# Redesigning a minibinder for a POU-specific domain

The target was the POU-specific domain of POU domain, class 5, transcription factor 1.3 from Xenopus tropicalis.

Target sequence: EDGTTLEEMEEFAKELKQKRVALGYTQGDIGHALGILYGKMFSQTTICRFESLQLTFKNMCKLKPLLEQWLGEAE

Starting binder: MKKLSRSEILKILIRKQIAIFRANGITEELLEIYGDGNEDGNFDLFPKKTQRIIRRVRRELAREYRRALQ

The two are predicted to dock like this:
């Protein structure tokens, strides 16, 4: 909504999953990682729902910046 | 000298965080229910002592992460 289209969010979710799997992270590991990096820990279920587009678009927009930071940190 | 990637360092700290939480009775099931970043989470329902442990552990591990990158 704030500049991210649904199509862009779908592409980001695919990229997130691909990078996560390639780096050997579980969905729960991502949730813990956000706790360490940004003080906001998320459940495995929330990460799972993000990757499968089962969160509201509004909530995906809130999570996307945090997950982008993890992607940049995990390289 | 072997240099760990950011990802390798972070994975080590994630495992440490999980182990510390488990030792304090903070299981993954409780984190699914009460996680402070979840929309459905209800972190405030944890006892205050537990809340302080979680916040302290996250702060300490964040500090370890930053130091390991130096």

None of these binders was made or tested, so all structures and binding effects are computed predictions.

1. A first pass with asparagine in place of the binder's Ile14 and Tyr65, threonine in place of Glu28 and tryptophan in place of Leu61 seemed to hurt predicted binding badly. Ile14 had rested against the target's Tyr25, Asp29, His32 and Ala33, while Leu61 and Tyr65 covered target Ile36 and Leu37. The variant had no reliable pose. Disrupted hydrophobic packing was a plausible cause, though no single substitution could be blamed.

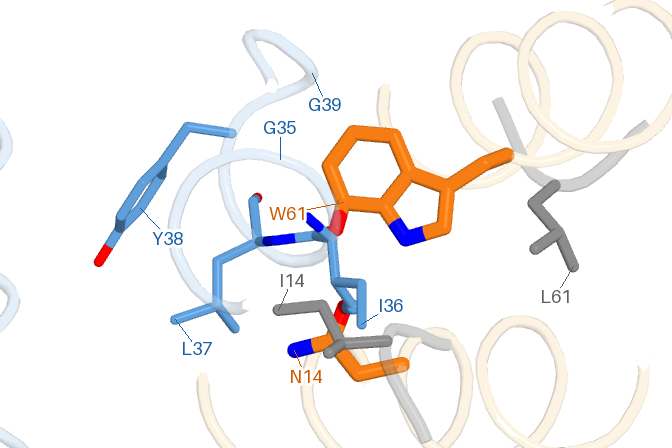
Asparagine at 14 and tryptophan at 61 near target Gly35 to Gly39, with the old binder overlaid (old side chains gray, new ones orange, target residues blue). These views use one predicted model apiece and draw its polar contacts as dashes; the discussion ignores those that don't recur across predictions.

2. With asparagine in place of Ser7 and glutamine in place of Asn38, binding was expected to increase over the starting design. Asn7 kept a hydrogen bond to target Tyr25 and packed against it, as binder Leu10 now did too. Position 38 traded hydrogen bonds with target Ser43 and Thr46 for contact with Asn59. Better coverage of Tyr25 may have helped, and this variant became the parent.

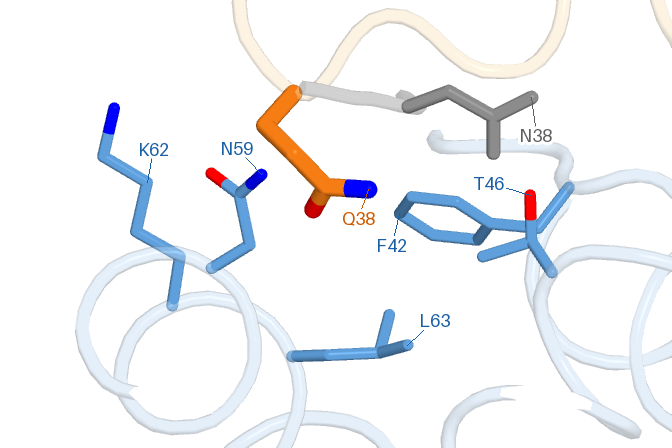
Glutamine at 38 near target Phe42, Thr46 and Asn59, with the old binder overlaid.

3. Owing to isoleucine in place of Asn7, tyrosine in place of Ile14, asparagine in place of Arg15 and methionine in place of Ile54, the modelled complex weakened greatly. The binder shifted, position 7 lost its hydrogen bond to target Tyr25, and position 14 left that ring. Neutral Asn15 could not keep arginine's salt bridge to target Asp29. Any of these losses could have contributed.

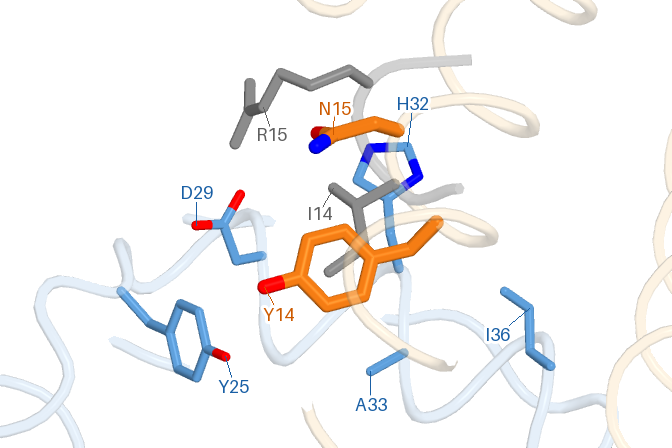
Tyrosine at 14 and asparagine at 15, with target Tyr25, Asp29 and His32.

4. Introducing tryptophan in place of Leu10, methionine in place of Phe21 and tyrosine in place of Leu61 sharply decreased predicted affinity. Trp10 gave up leucine's contacts with target Ala33 and Ile36 and reached Trp70, Glu73 and Ala74. The pose moved, and binder Asn7 and Ile14 both came away from target Tyr25, suggesting that the added bulk displaced the first helix.

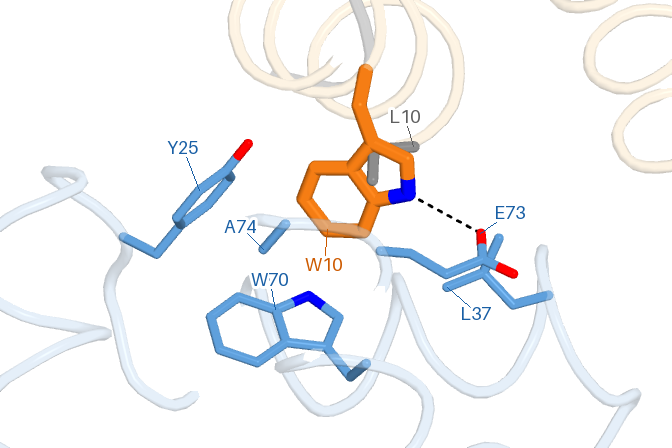
Tryptophan at 10 among target Tyr25, Leu37, Trp70 and Glu73, with the old binder overlaid.

5. The predicted effect of arginine in place of Ile18, valine in place of Ile54 and asparagine in place of Arg58 was beneficial. Arg18 still lay against target His32 and added a salt bridge to Asp29, a dual role suited to its long stem and charged tip. Asn58 kept contact with target Gly35 and exchanged Gly39 for Ile36, while position 54 still only grazed Met41. All three substitutions were carried forward, their separate contributions unknown.

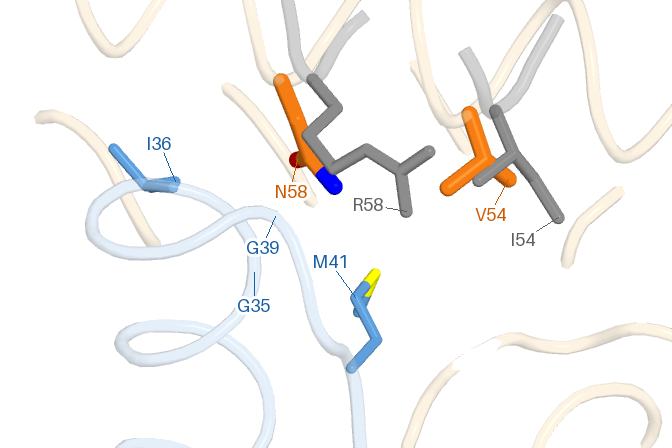
Asparagine at 58 and valine at 54, with target Gly35, Ile36, Gly39 and Met41.

6. With isoleucine in place of Leu30, alanine in place of Leu31, leucine in place of Phe43 and glycine in place of Ala62, the computed verdict was improvement. Direct contacts did not explain it: position 43 lost its packing against target Lys40 and Met41, and the others touched the target lightly or not at all. The benefit may have been indirect, since binder Tyr34 now met target Met41, and binder Glu32 and Asp36 engaged Ser43. This became the parent.

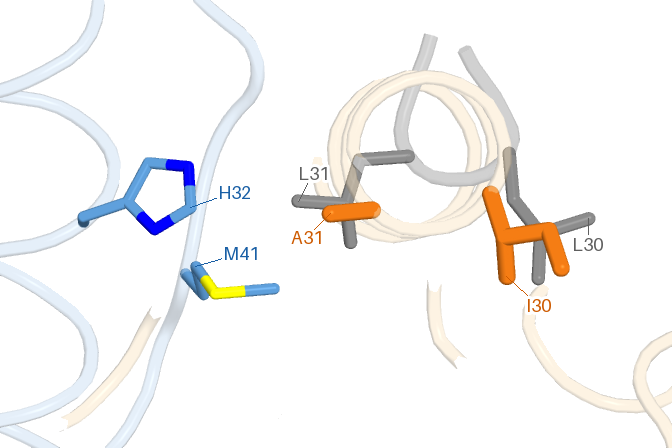
Alanine at 31 and isoleucine at 30, with target His32 and Met41.

7. A pass with tryptophan in place of Asn58 seemed to hurt predicted binding severely. The large ring stayed on target Gly35 but left Ile36 for Gly39 and Met41. The pose shifted, and binder Arg6 and Gln17 lost their hydrogen bonds to target Glu73 and His32, respectively. Tryptophan probably could not fit here without unseating other parts of the interface.

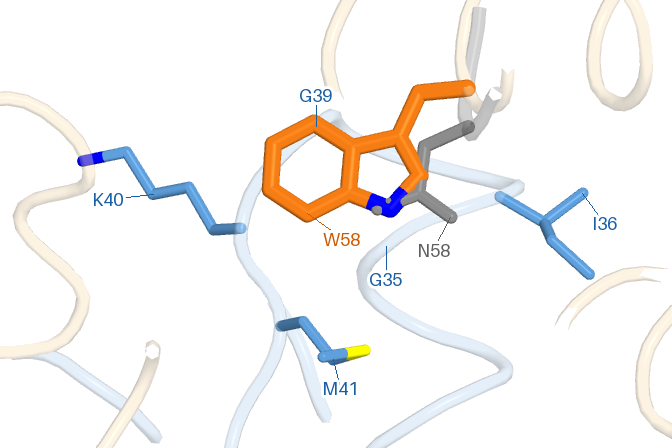
Tryptophan at 58, with target Gly35, Ile36, Gly39 and Met41.

8. Once the binder had histidine in place of both Gln17 and Asn58, proline in place of Arg18 and aspartate in place of Gln38, binding was expected to fall far below the parent's. No dependable pose emerged. In the parent, Gln17 and Arg18 held target His32, and Gln38 had settled along target Lys40 to Phe42. Proline was a natural suspect, as it disrupts helices and cannot form a salt bridge, but it was not tried alone.

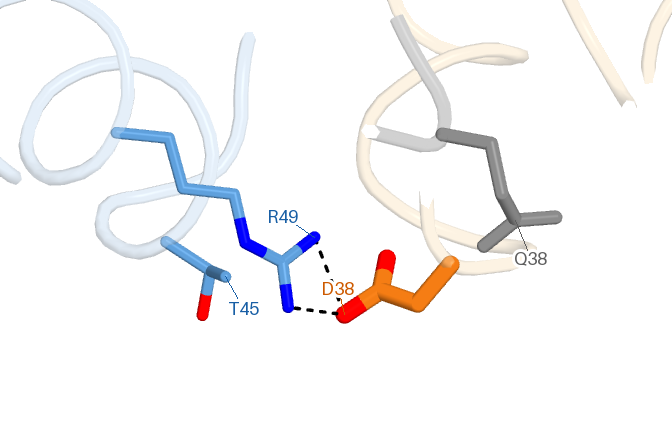
Aspartate at 38 near target Thr45 and Arg49, with the old binder overlaid.

9. Owing to leucine in place of Asn58, the predicted complex became much weaker. Like arginine and tryptophan before it, leucine touched target Gly35 and Gly39 rather than Ile36, and binder Arg6 let go of target Glu73. Because leucine is only modestly larger than asparagine, polarity or precise shape probably mattered here as well as size.

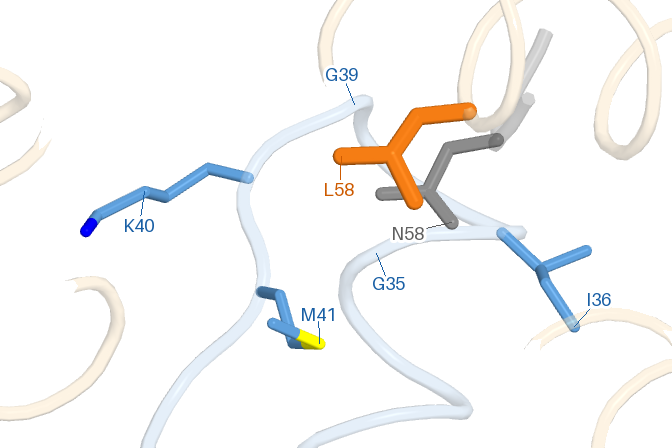
Leucine at 58, with target Gly35, Ile36 and Gly39.

10. Introducing glutamine in place of Asp40, leucine in place of Phe46 and valine in place of Ile53 decreased computed affinity. None of the three had made lasting target contact in the parent. Gln40 now reached target Phe42 and hydrogen-bonded to Thr46, but binder Gln17 and Arg18 each lost an interaction with target His32. Shrinking two hydrophobic side chains may also have disturbed the binder's own packing.

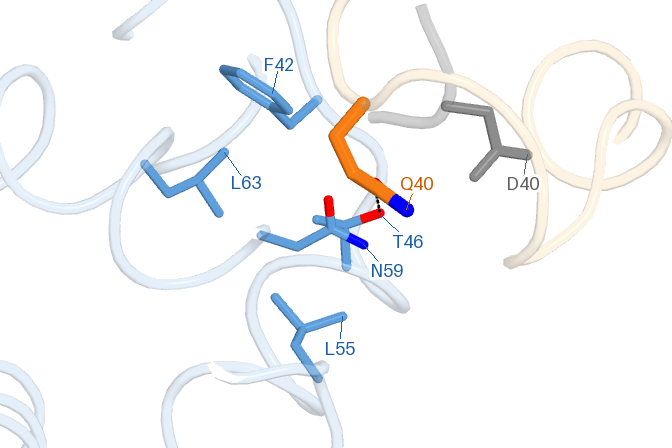
Glutamine at 40, with target Phe42, Thr46 and Asn59.

11. The expected effect of lysine in place of Asn42 was slightly beneficial. Neither side chain made a steady contact with the target from this loop position. Elsewhere, binder Glu28 gained a hydrogen bond to target His32, so the small benefit may have been indirect. Lys42 was kept in the parent.

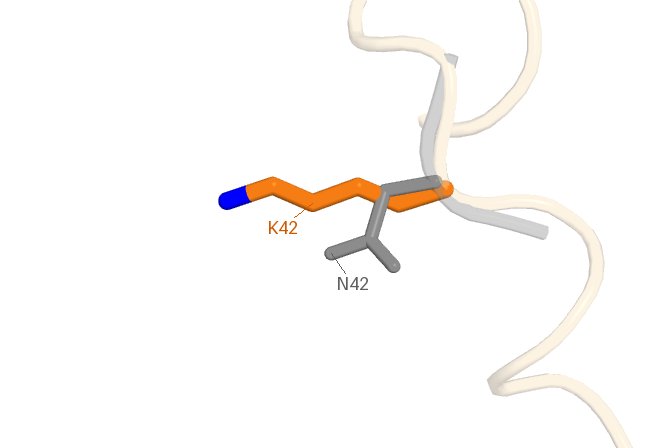
Lysine at 42, with no target residue near enough to show.

12. With histidine in place of Arg6, the predicted verdict was essentially no change. His6 preserved the packing against target Glu73 and the hydrogen bond to its backbone, and added similar contacts with Ala74, while binder Glu28 lost its bond to target His32. Bonding to a backbone needs no positive charge, which may explain the tolerance. The parent retained Arg6.

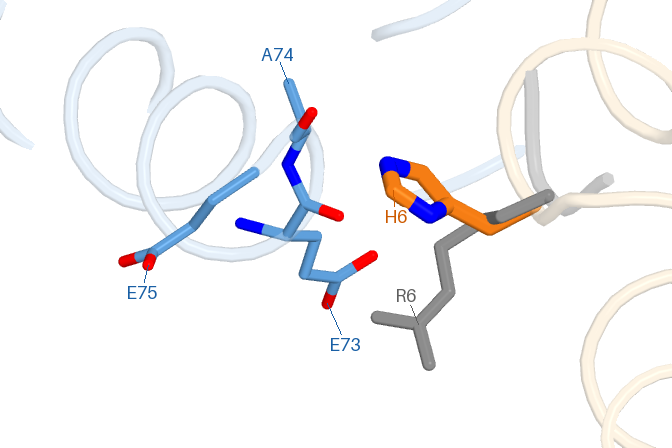
Histidine at 6, with target Glu73, Ala74 and Glu75.

13. A pass with phenylalanine in place of Leu61 seemed to hurt modelled binding greatly. Both residues lay against target Ile36, so the ring found no new partner. Meanwhile binder Ile14 left target Tyr25, and binder Arg6 and Glu32 lost hydrogen bonds to the target backbone. This suggested a poor fit for aromatic rings at 61, consistent with the tryptophan and tyrosine variants of rounds 1 and 4.

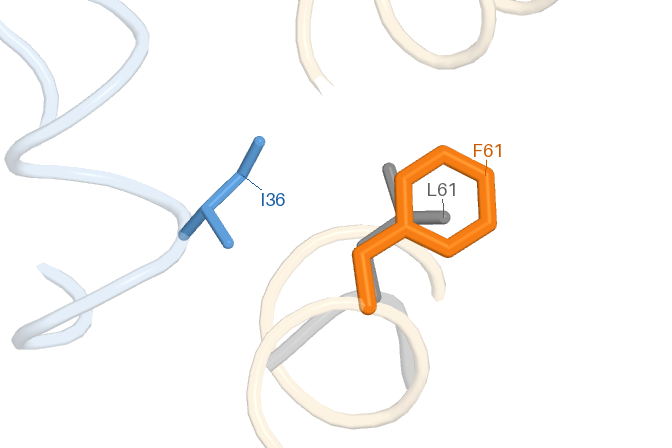
Phenylalanine at 61 beside target Ile36.

14. Once methionine stood in place of Lys11, binding was expected to drop steeply relative to the parent. Methionine still packed against target Tyr25 and also touched Asp29, but it had no amino group to hydrogen-bond to the Leu23 backbone. Binder Asn7 and Ile14 also lost interactions with Tyr25, so lysine's polar tip probably helped to position the first helix.

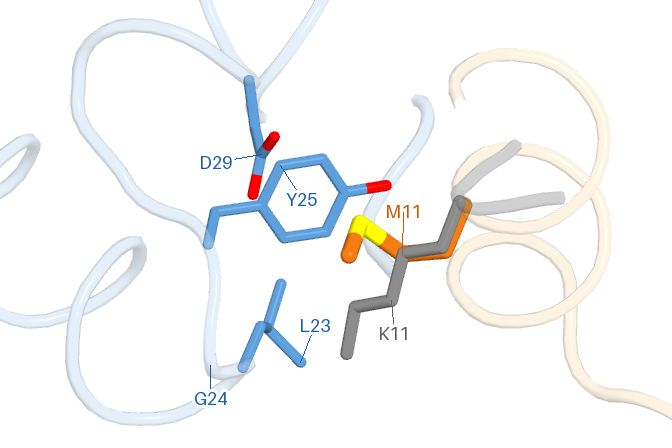
Methionine at 11, with target Leu23, Gly24, Tyr25 and Asp29.

15. Owing to aspartate in place of Glu28 and alanine in place of Gly37, the computed complex weakened. Aspartate kept the charge but lost the hydrogen bond to target His32, plausibly because it is one carbon shorter. Position 37 had no steady target contact before or after, though the added methyl group may have altered the local backbone: neighbouring Gln38 stopped packing against target Met41.

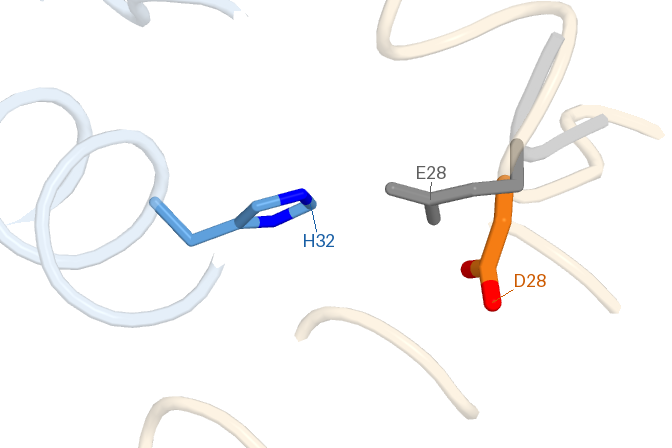
Aspartate at 28, with target His32.

16. Introducing alanine in place of Gln38 and lysine in place of Glu39 decreased predicted affinity. Gln38 had packed along target Lys40 to Phe42 and hydrogen-bonded to the Met41 backbone, whereas Ala38 sat by Leu55 and Asn59. Glu39 had hydrogen-bonded to target Thr46 and Asn59, but oppositely charged Lys39 found no stable partner. Either loss could have accounted for the decline.

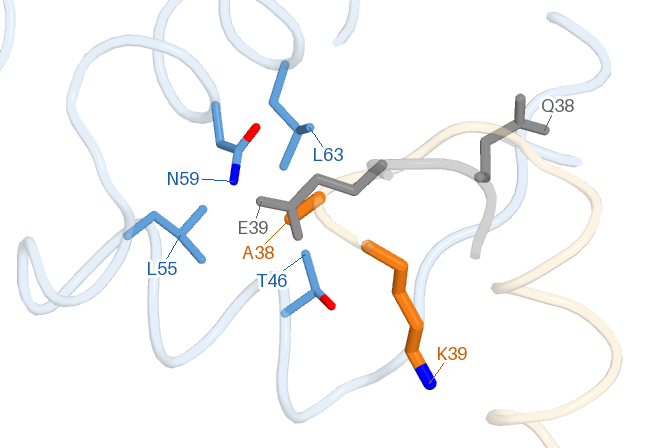
Alanine at 38 and lysine at 39 near target Thr46, Leu55 and Asn59, with the old binder overlaid.

The best design combined the substitutions of rounds 2, 5, 6 and 11. It had a confidently modelled interface and was predicted to bind far better than the starting binder.

Final binder: MKKLSRNEILKILIRKQRAIFRANGITEEIAEIYGDGQEDGKLDLFPKKTQRIVRRVNRELGREYRRALQ

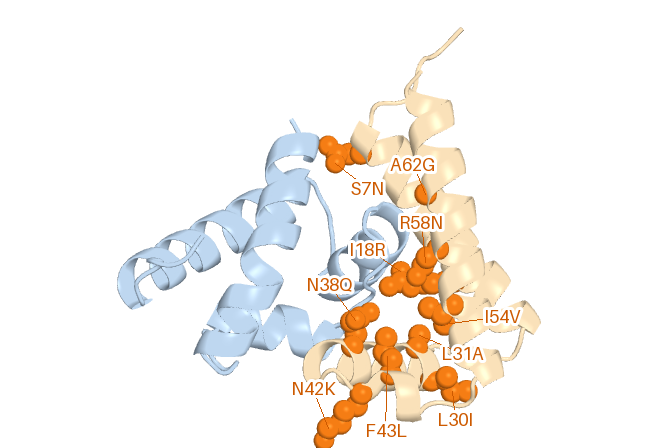
The final complex, with the target pale blue, the binder pale orange and side chains that differ from the start as orange spheres.

On the binder's first helix, the predictions favored aliphatic Leu10 and Ile14 over target Tyr25 and Ala33, flanked by polar side chains that also pack. Asn7 bonded to target Tyr25, Lys11 to the Leu23 backbone, Gln17 to His32 and Arg18 to Asp29. Position 6 accepted arginine or histidine against target Glu73.

Binder Phe21 and Tyr34 provided aromatic cover for target Met41. On the second helix, the favored designs had long polar side chains, with Glu28 reaching target His32, Gln38 the Met41 loop, and Glu39 both Thr46 and Asn59, although these positions were only changed alongside others. On the third helix, they placed small, polar Asn58 against target Gly35 and Ile36, Leu61 against Ile36, and Tyr65 against Leu37.

Single substitutions gave the clearest warnings: the predictions disfavored methionine at 11, tryptophan or leucine at 58, and phenylalanine at 61. Combined substitutions also cast doubt on large rings at 10 and 14 and on proline at 18. Extra bulk or hydrophobicity at this interface often came with lost contacts elsewhere and weaker predicted binding.